# Designing an antibody against a Halorubellus output domain

The target is a halobacterial output domain-containing protein from Halorubellus, or possibly one domain of it: MGAYQRRSTETPTEAAYHAVSEVTDRDVLDIPPIGRAIEPDSLDAFVEESRTLRAYAITFEYADCDVTVRDDRVRVERLDDGN

The starting binder is an antibody Fv: VH: QVQLVQSGAEVKKPGSSVKVSCKASGGTFSLFGAGWVRQAPGQGLEWVGSVAAISGKANYARKFQGRVTITADKSSNIAYMELTSLRFEDTAVYYCARVYISGLIPYKIKGATVIDVWGQGTTVTVSS VL: QSALTQPPSASGSPGQSVTISCTGTYNILEKSNSVSWYQQHAGKVPKLMIFEVSKRPSGVPDRFSGSKSGNTASLTVSGLQAEDEADYYCSSGLENNNVLVFGGGTKLTVL

The predicted pose of the binder on its target:
């Protein structure tokens, strides 16, 4: 389980989207819109406005993954189907 | 810079209610929570409760359960605390707080609940 | 009647170190990583100094440090300066972090 490093040209939302694309080896056109999982402006604001407490992270479910965003890092963990 | 600006001082009679507002500017409540802390004259800080802005789910300190209502409107970035059945002991400065609330559903804020921004305080005086 | 107990006062001379303790009722801090410390100068609003036991927000000087051993958390202020004279409150989450509690506060005097 690796961590995606958010690029200086990316928003937190874009980094989450690209990190899921990489972990799942899916084209960005083949994964669901992230707005169904979390409101993009809210995610971006949370990350930007929490910079003084960079240890805080937000985790949400997206494209059958648990996505954790903290500061400039994104971790993606595929969900097991429980079987 | 995120600032929390609270409504002005209130003088209330015992048995009445007070509603204090708190507006976030330069930032949001959104995926944060809004909390309230009070400080009676010459006393320490006392937690009142909080609300997760996105869900409207509130949690109150046991002492205030049944007398307090805390709400937030994430679209306007305004939070409110209403305290009813006021007593002389409720005389205090009431601080609005922006909080990281762990366990926020459907999302999870990983980390302990902590206050990152404080409002200027609203003095509520309960006097006959 | 707080679930967190602090000494009511502490003091030190400039350049010295001072440690302020925060002990939980029962064992509430023993396995907790939710301890925070707030500084409040007289007549001012509080400011977050330490969170998650030992972490500093950006802009807080590294002479402020936090630790925890068993059921007692500690705030240490090293290289004490006059501006450090203030009230200090510990805080922790209760009820699965749905509710905060504050200690009674410690008045730090710089001699």
């Amino acid at each position: 389980m690796g961590a995606y490093q958010r690029r200086s040209t990316e928003t937190p939302t874009e980094a989450a989207y690209h990190a899921v694309s990489e972990v799942t080896d899916r084209d960005v056109l083949d994964i669901p819109p992230i707005g169904r999982a979390i409101e993009p402006d809210s995610l971006d604001a949370f990350v930007e406005e929490s910079r003084t407490l960079r240890a805080y992270a937000i985790t949400f479910e997206y494209a059958d993954c648990d996505v954790t965003v903290r500061d400039d890092r994104v971790r993606v963990e595929r969900l097991d189907d429980g079987n | 810079q995120v600032q929390l600006v609270q409504s002005g001082a209130e003088v209330k009679k015992p048995g009445s209610s007070v509603k204090v507002s708190c507006k976030a500017s330069g930032g949001t409540f959104s995926l944060f929570g809004a909390g309230w802390v009070r400080q009676a004259p010459g006393q320490g800080l006392e937690w009142v409760g909080s609300v997760a802005a996105i869900s409207g789910k509130a949690n109150y300190a046991r002492k205030f359960q049944g007398r307090v209502t805390i709400t937030a409107d994430k679209s306007s970035n305004i939070a409110y605390m209403e305290l009813t059945s006021l007593r002389f002991e409720d005389t205090a400065v009431y601080y609005c707080a922006r909080v990281y609330i762990s366990g926020l559903i459907p999302y999870k804020i990983k980390g302990a609940t902590v206050i990152d921004v404080w409002g200027q305080g609203t003095t509520v005086t309960v006097s006959s | 009647q707080s679930a967190l107990t602090q000494p009511p006062s502490a003091s030190g001379s400039p350049g010295q170190s001072v440690t302020i303790s925060c002990t939980g009722t029962y064992n509430i801090l023993e396995k907790s990583n939710s301890v925070s410390w707030y500084q409040q100068h007289a007549g001012k609003v509080p400011k977050l100094m330490i969170f998650e036991v030992s972490k500093r927000p950006s802009g807080v000087p590294d002479r402020f440090s936090g630790s925890k051993s068993g059921n007692t958390a500690s705030l240490t202020v090293s290289g004490l300066q006059a501006e450090d004279e203030a009230d200090y409150y510990c805080s922790s989450g209760l009820e699965n972090n749905n509710v905060l509690v504050f200690g009674g506060g410690t008045k730090l005097t710089v001699l």

The site combines a helical stretch (Ser42, Phe46, Glu49), a loop (Ser50, Thr52, Leu53, Ala55, Tyr56) and a strand (Ala57 to Phe60). H: and L: mark the antibody's heavy and light chains, each numbered sequentially, and residues without a prefix belong to the target. All structures and binding effects here are computed, not measured.

Step 1. H:L31P alters a CDR-H1 leucine resting on Ser42 and Phe46, H:K110L a CDR-H3 lysine whose backbone bonds to Ala57, and L:V99T a valine with no steady target contact. Predicted affinity decreases sharply, so the starting design stays. The variant has no reliable pose, leaving the cause unclear.

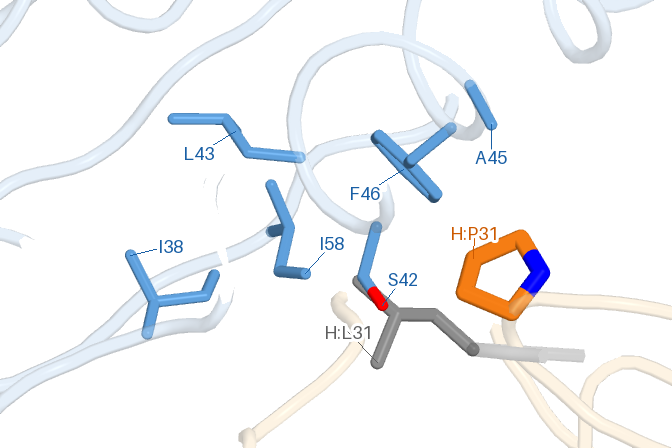
H:L31P near Ser42 and Phe46, with the old side chain gray, the new one orange and target residues blue. Throughout, dashed lines are the polar contacts of just the one model drawn; some don't hold up in repeat predictions, and the text doesn't count them.

Step 2. H:T28L replaces a threonine hydrogen-bonded to Glu49, H:F32D a ring against Phe46 and Glu49, and L:F51H a ring against Leu53, Ala55 and Tyr56. The modelled interface deteriorates badly, and the binding position becomes uncertain. Aspartate may be a poor neighbour for negatively charged Glu49.

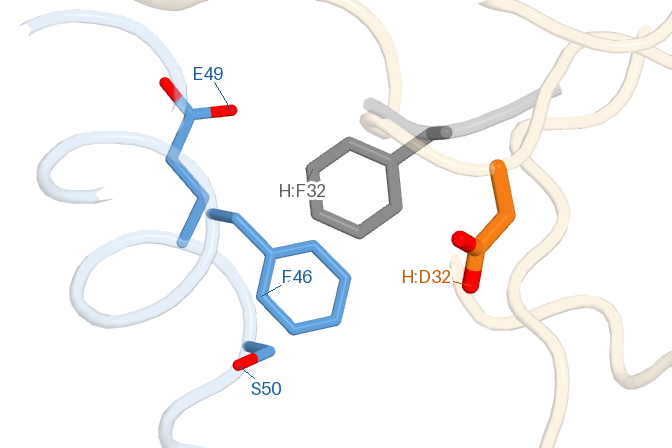
H:F32D, laid onto the earlier design's pose, with Phe46, Glu49 and Ser50.

Step 3. H:G27T changes a glycine grazing Glu49, H:F32H revisits the ring on Phe46, and H:Y100A trims a tyrosine nestled among Phe46, Ser50, Leu53 and Tyr56. The result is a large decrease in predicted affinity. No pose is dependable, but alanine probably leaves that hydrophobic patch uncovered.

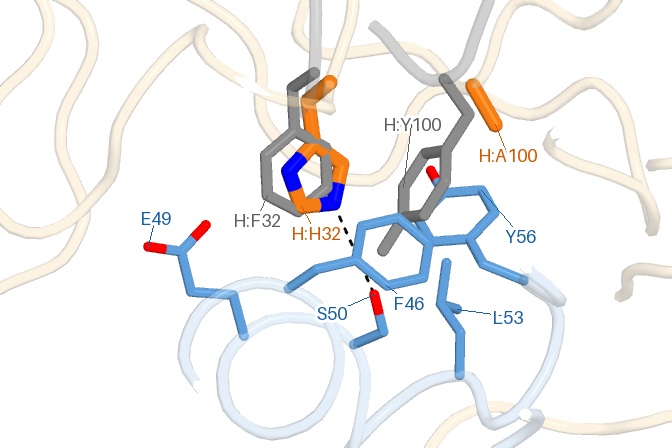
H:F32H and H:Y100A near Phe46, Leu53 and Tyr56.

Step 4. H:L31P and H:Y100V replace two neighbours of Phe46, while H:A112H changes an alanine whose backbone bonds to Tyr56. Predicted affinity decreases steeply, with no settled placement. Valine may be too short to span the tyrosine's patch.

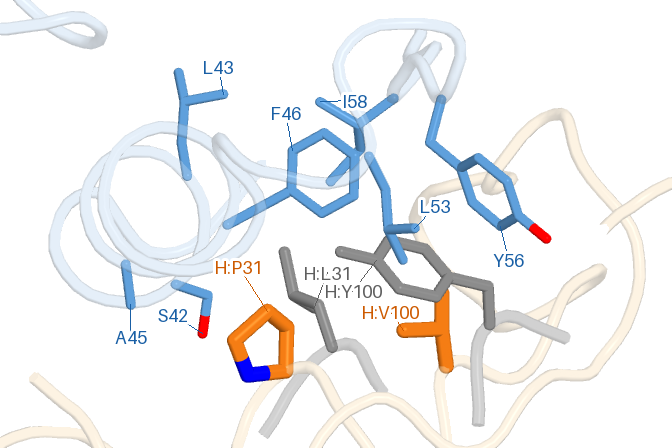
H:L31P and H:Y100V near Ser42, Phe46 and Tyr56.

Step 5. H:R98G removes a salt bridge to Glu49. Alongside it, H:I109L alters a contact with Phe46 and Ile58, H:K110Y the backbone partner of Ala57, and H:D116E a residue brushing Glu49 and Leu53. The modelled interface deteriorates severely and cannot be trusted in detail. Losing the countercharge for Glu49 is one plausible cause.

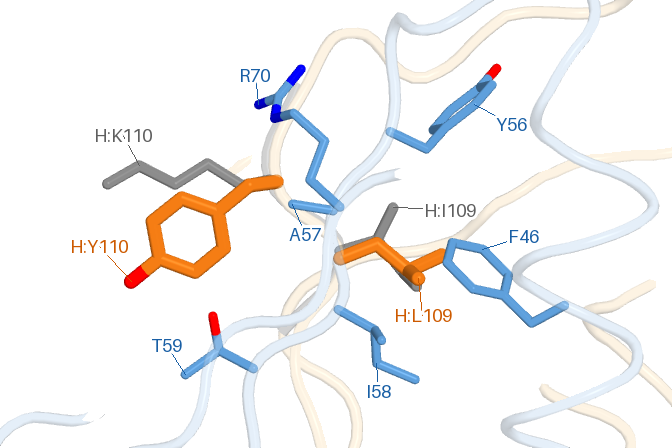
H:K110Y and H:I109L near Phe46, Ala57 and Ile58.

Step 6. H:S30F replaces a serine hydrogen-bonded to Ser42, H:L31M and H:F32Y alter contacts with Phe46, and H:G111P changes a glycine skimming Tyr56. Predicted affinity decreases greatly, leaving no credible pose. Extra CDR-H1 bulk or a stiffened CDR-H3 could be responsible.

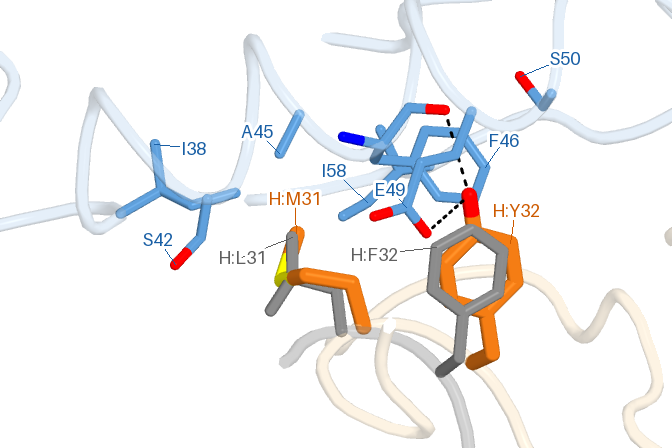
H:L31M and H:F32Y near Ser42, Phe46 and Glu49.

Step 7. H:K108Y, H:I109Y and H:K110W put aromatics where the lysines' backbones bond to Thr59 and Ala57 and the isoleucine touches Phe46 and Ile58. The modelled interface deteriorates. None of the new residues holds a steady contact, and H:Tyr107 loses Ile38, Ile58 and Phe60. Consecutive large rings seem to dislodge the loop from the target strand.

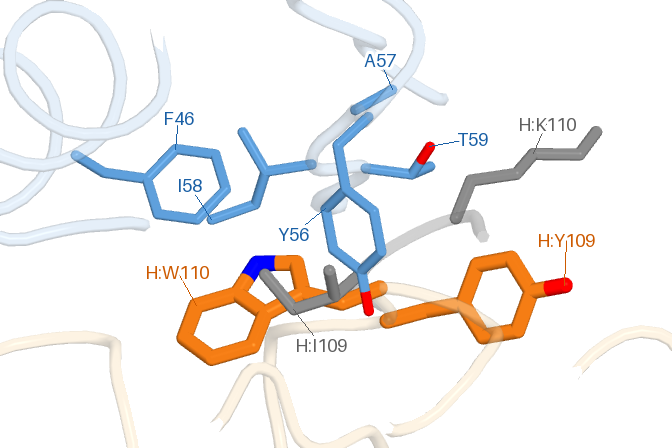
H:K110W and H:I109Y near Phe46, Ala57 and Thr59.

Step 8. H:Y107P replaces the ring on Ile38, Ile58 and Phe60, H:I109L reshapes a contact with Phe46 and Ile58, and L:E52D shortens a residue just reaching Ala55 and Tyr56. Predicted affinity decreases heavily, and the pose is unresolved. Proline may sacrifice hydrophobic coverage and distort the loop.

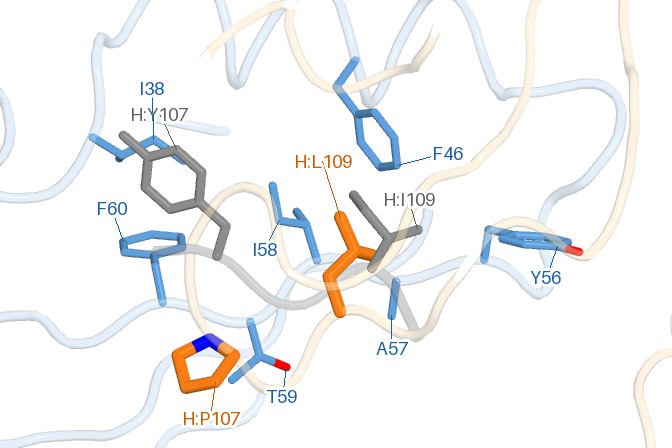
H:Y107P and H:I109L, laid onto the earlier design's pose, near Ile38, Ile58 and Phe60.

Step 9. H:S30T alters the hydrogen-bond partner of Ser42, H:Y100L the central tyrosine, H:K108S the backbone partner of Thr59, and H:D116E a marginal neighbour of Glu49 and Leu53. Overall, predicted affinity decreases. H:Ser108 keeps its backbone bond, and H:Glu116 bonds to Thr52 and touches Leu53. However, H:Leu100 reaches only Phe46 and Tyr56, H:Thr30 merely grazes Ser42, and H:Thr28 loses a bond to Glu49. Together with lost light-chain contacts, these setbacks apparently outweigh the gains.

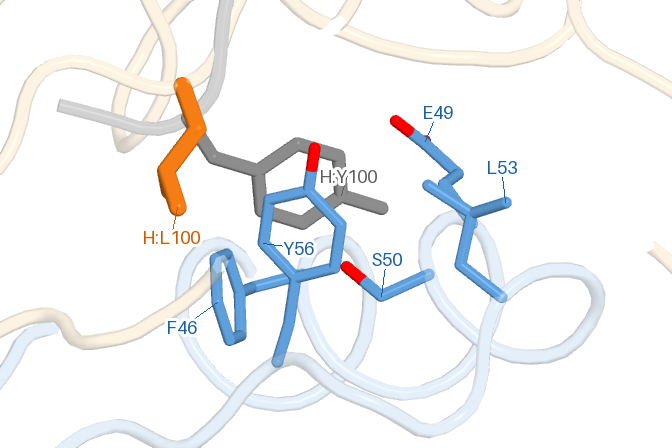
H:Y100L among Phe46, Ser50, Leu53 and Tyr56.

Step 10. H:S30A removes the hydroxyl bonded to Ser42, H:L31P replaces the leucine on Ser42 and Phe46, and H:K110L the lysine paired with Ala57. Predicted affinity increases, and all three changes carry forward. H:Ala30 has no steady contact, while H:Pro31 keeps the leucine's partners. H:Leu110 retains the backbone bond and lies against Ala57 and Thr59, where H:Lys108 now also rests. This added packing may offset H:Tyr107 leaving Phe60 and H:Ile109 leaving Ile58. Step 1 shares two of these changes, so their effect seems to depend on what accompanies them.

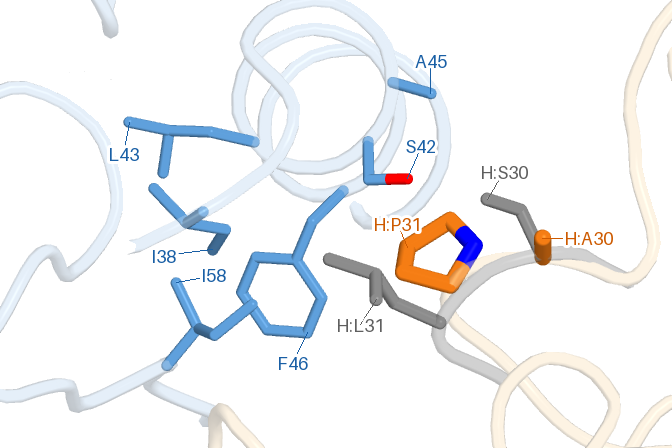
H:L31P and H:S30A near Ser42, Ala45 and Phe46.

Step 11. H:F32G removes the ring on Phe46 and Glu49, and H:Y100F strips the central tyrosine's hydroxyl. H:L110V shortens the contact with Ala57 and Thr59, and L:K55Y alters a faint one with Ala55. Against the new best design so far, the modelled interface deteriorates drastically. No clear pose emerges, though glycine likely leaves a gap beside Phe46.

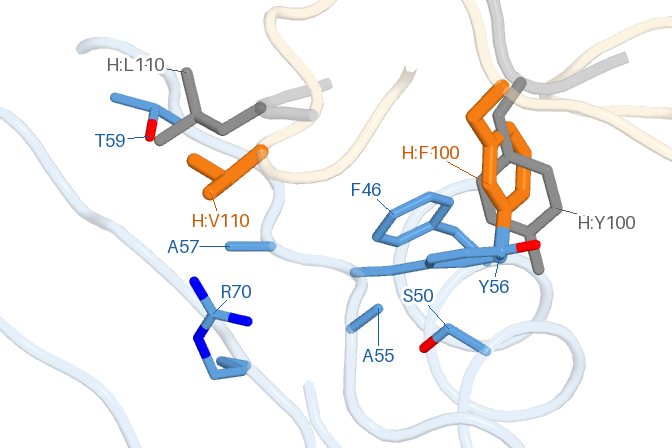
H:Y100F and H:L110V near Phe46, Tyr56 and Thr59.

Step 12. H:Y100F and H:I109M alter neighbours of Phe46, and L:F51V shrinks the ring on Leu53, Ala55 and Tyr56. Predicted affinity decreases sharply. H:Phe100 keeps the tyrosine's partners and H:Met109 adds Tyr56, but L:Val51 holds only Tyr56. L:Leu48 loses Leu53, and H:Thr28 and H:Arg98 lose hydrogen bonds to Glu49. Thinner coverage of the target loop may loosen the wider interface.

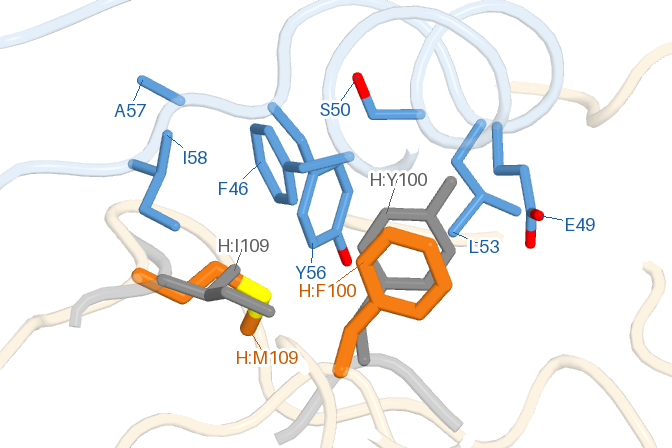
H:Y100F and H:I109M near Phe46, Ser50 and Tyr56.

Step 13. H:I54V trims a residue grazing Ser42, while H:S55N and L:E30K change residues without steady contacts. L:S58G replaces a serine that touches Thr52 and bonds to its backbone. The modelled interface improves, making this the best design so far, with all four changes kept. L:Gly58 gives up the packing but preserves the backbone bond, and the other three make no lasting contact. H:Tyr100 gains a hydrogen bond to Ser50, perhaps through a subtle shift that cannot be assigned to one change.

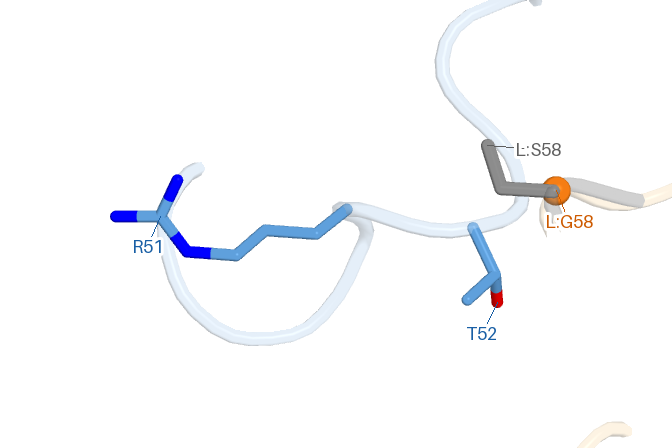
L:S58G beside Arg51 and Thr52.

Step 14. H:F32W enlarges the ring on Phe46 and Glu49. H:P106L and L:K55F alter light contacts, with Ala37 and Phe60 and with Ala55 respectively. A steep decrease in predicted affinity follows, without a dependable pose. Tryptophan may not fit the phenylalanine's space.

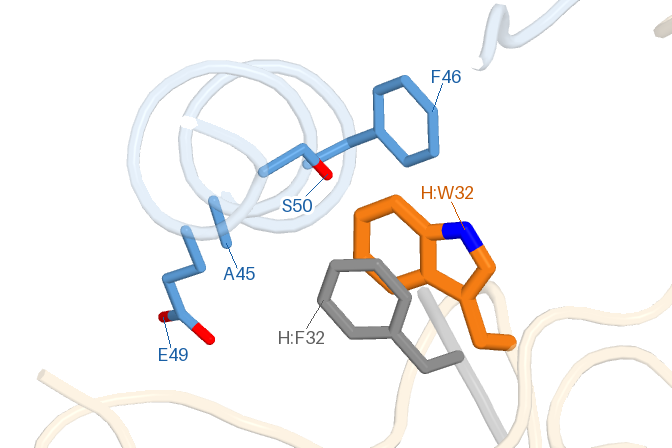
H:F32W, laid onto the earlier design's pose, near Phe46 and Glu49.

Step 15. H:F32L replaces that same ring, H:V114D a valine on Tyr56, and L:F51Y the phenylalanine covering the target loop. The modelled interface deteriorates greatly, and placement is uncertain. Burying aspartate against Tyr56 could be costly.

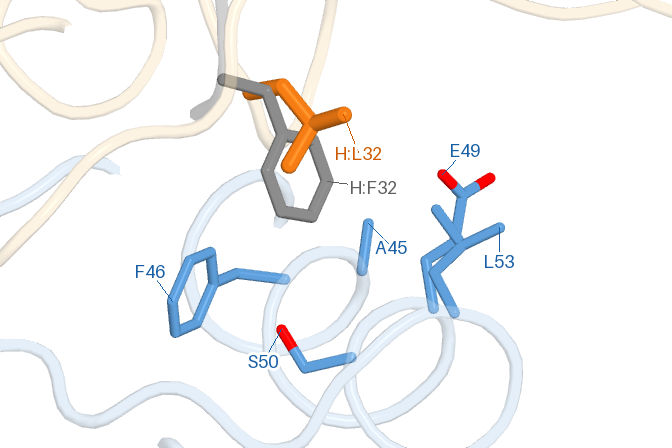
H:F32L near Phe46, Glu49 and Leu53.

Step 16. H:F32I changes the contact with Phe46 and Glu49, H:Y107D the ring on Ile38 and Ile58, and L:G58S restores serine at the backbone bond to Thr52. Predicted affinity decreases severely. With no reliable pose, a charge facing isoleucines is only a suspect.

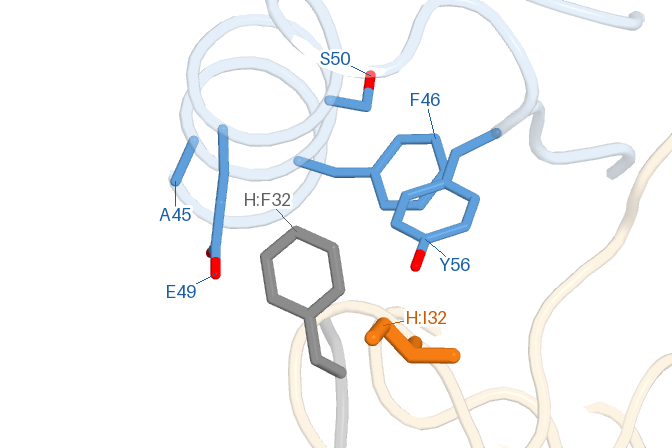
H:F32I near Ala45, Phe46 and Glu49.

Step 17. H:F32S swaps the ring on Phe46 for a small polar group, while H:G111F and H:A112I enlarge residues that respectively skim and bond to Tyr56. The modelled interface deteriorates badly, with no convincing placement. Lost packing or crowding around Tyr56 could explain it.

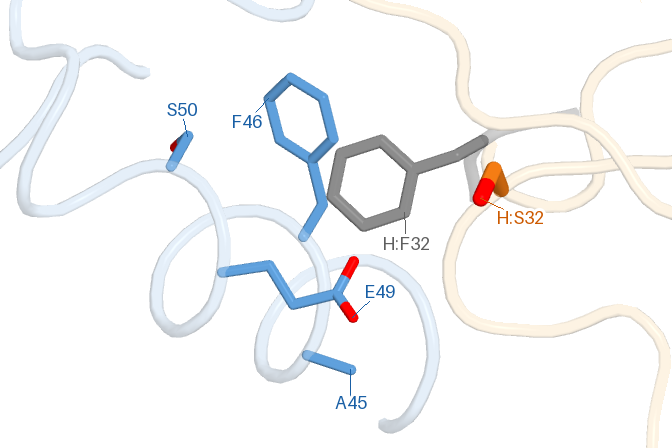
H:F32S near Phe46, Glu49 and Ser50.

Step 18. H:Y100H replaces the tyrosine bonded to Ser50, and H:A112P the backbone partner of Tyr56. H:L110K reverts the leucine on Ala57 and Thr59, and L:K30E reverts a residue without steady contacts. Predicted affinity decreases sharply, and the pose is unsettled. Histidine offers less hydrophobic surface, and proline lacks a backbone NH, so either could contribute.

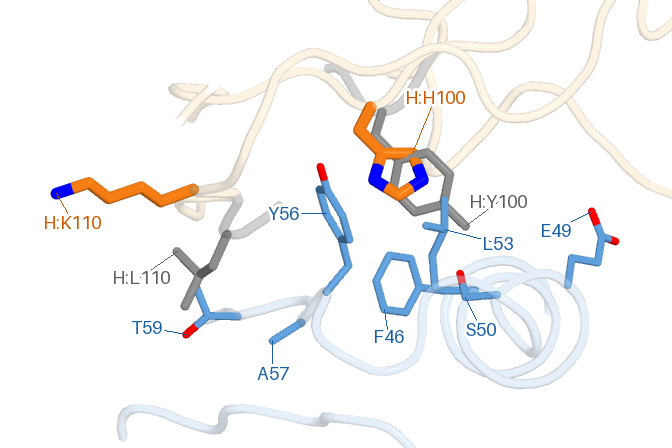
H:Y100H and H:L110K, laid onto the earlier design's pose, near Ser50, Tyr56 and Ala57.

The best design overall comes from step 13: VH: QVQLVQSGAEVKKPGSSVKVSCKASGGTFAPFGAGWVRQAPGQGLEWVGSVAAVNGKANYARKFQGRVTITADKSSNIAYMELTSLRFEDTAVYYCARVYISGLIPYKILGATVIDVWGQGTTVTVSS VL: QSALTQPPSASGSPGQSVTISCTGTYNILKKSNSVSWYQQHAGKVPKLMIFEVSKRPGGVPDRFSGSKSGNTASLTVSGLQAEDEADYYCSSGLENNNVLVFGGGTKLTVL

It carries H:S30A, H:L31P, H:I54V, H:S55N, H:K110L, L:E30K and L:S58G, and its predicted affinity is far above the start's. Its confidently modelled interface also shows H:Pro31 touching Ala45 and a salt bridge between H:Lys74 and Glu39.

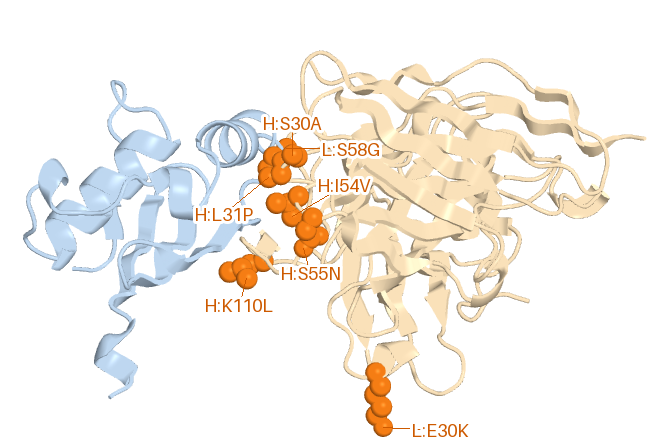
The final complex, with the target pale blue, the binder pale orange and side chains that differ from the start as orange spheres.

For this target, the predictions favor aromatic coverage of Phe46 and the Leu53 to Tyr56 loop, supplied by H:Phe32, H:Tyr100 and L:Phe51. Every variant replacing one of these fares worse, although always alongside other changes. They also favor a positive charge at H:98 for Glu49, the tyrosine hydroxyl at H:100 for Ser50, and hydrophobic support from H:Pro31, H:Tyr107, H:Ile109 and H:Val114.

Along the target strand, the favored design pairs backbone with backbone through H:108 and H:110, with leucine at H:110 covering Ala57 and Thr59. It keeps small residues at H:111, H:112 and L:58. The predictions argue against acids facing hydrophobic patches or Glu49, a run of aromatics at H:108 to H:110, and bulk or proline at H:111 and H:112.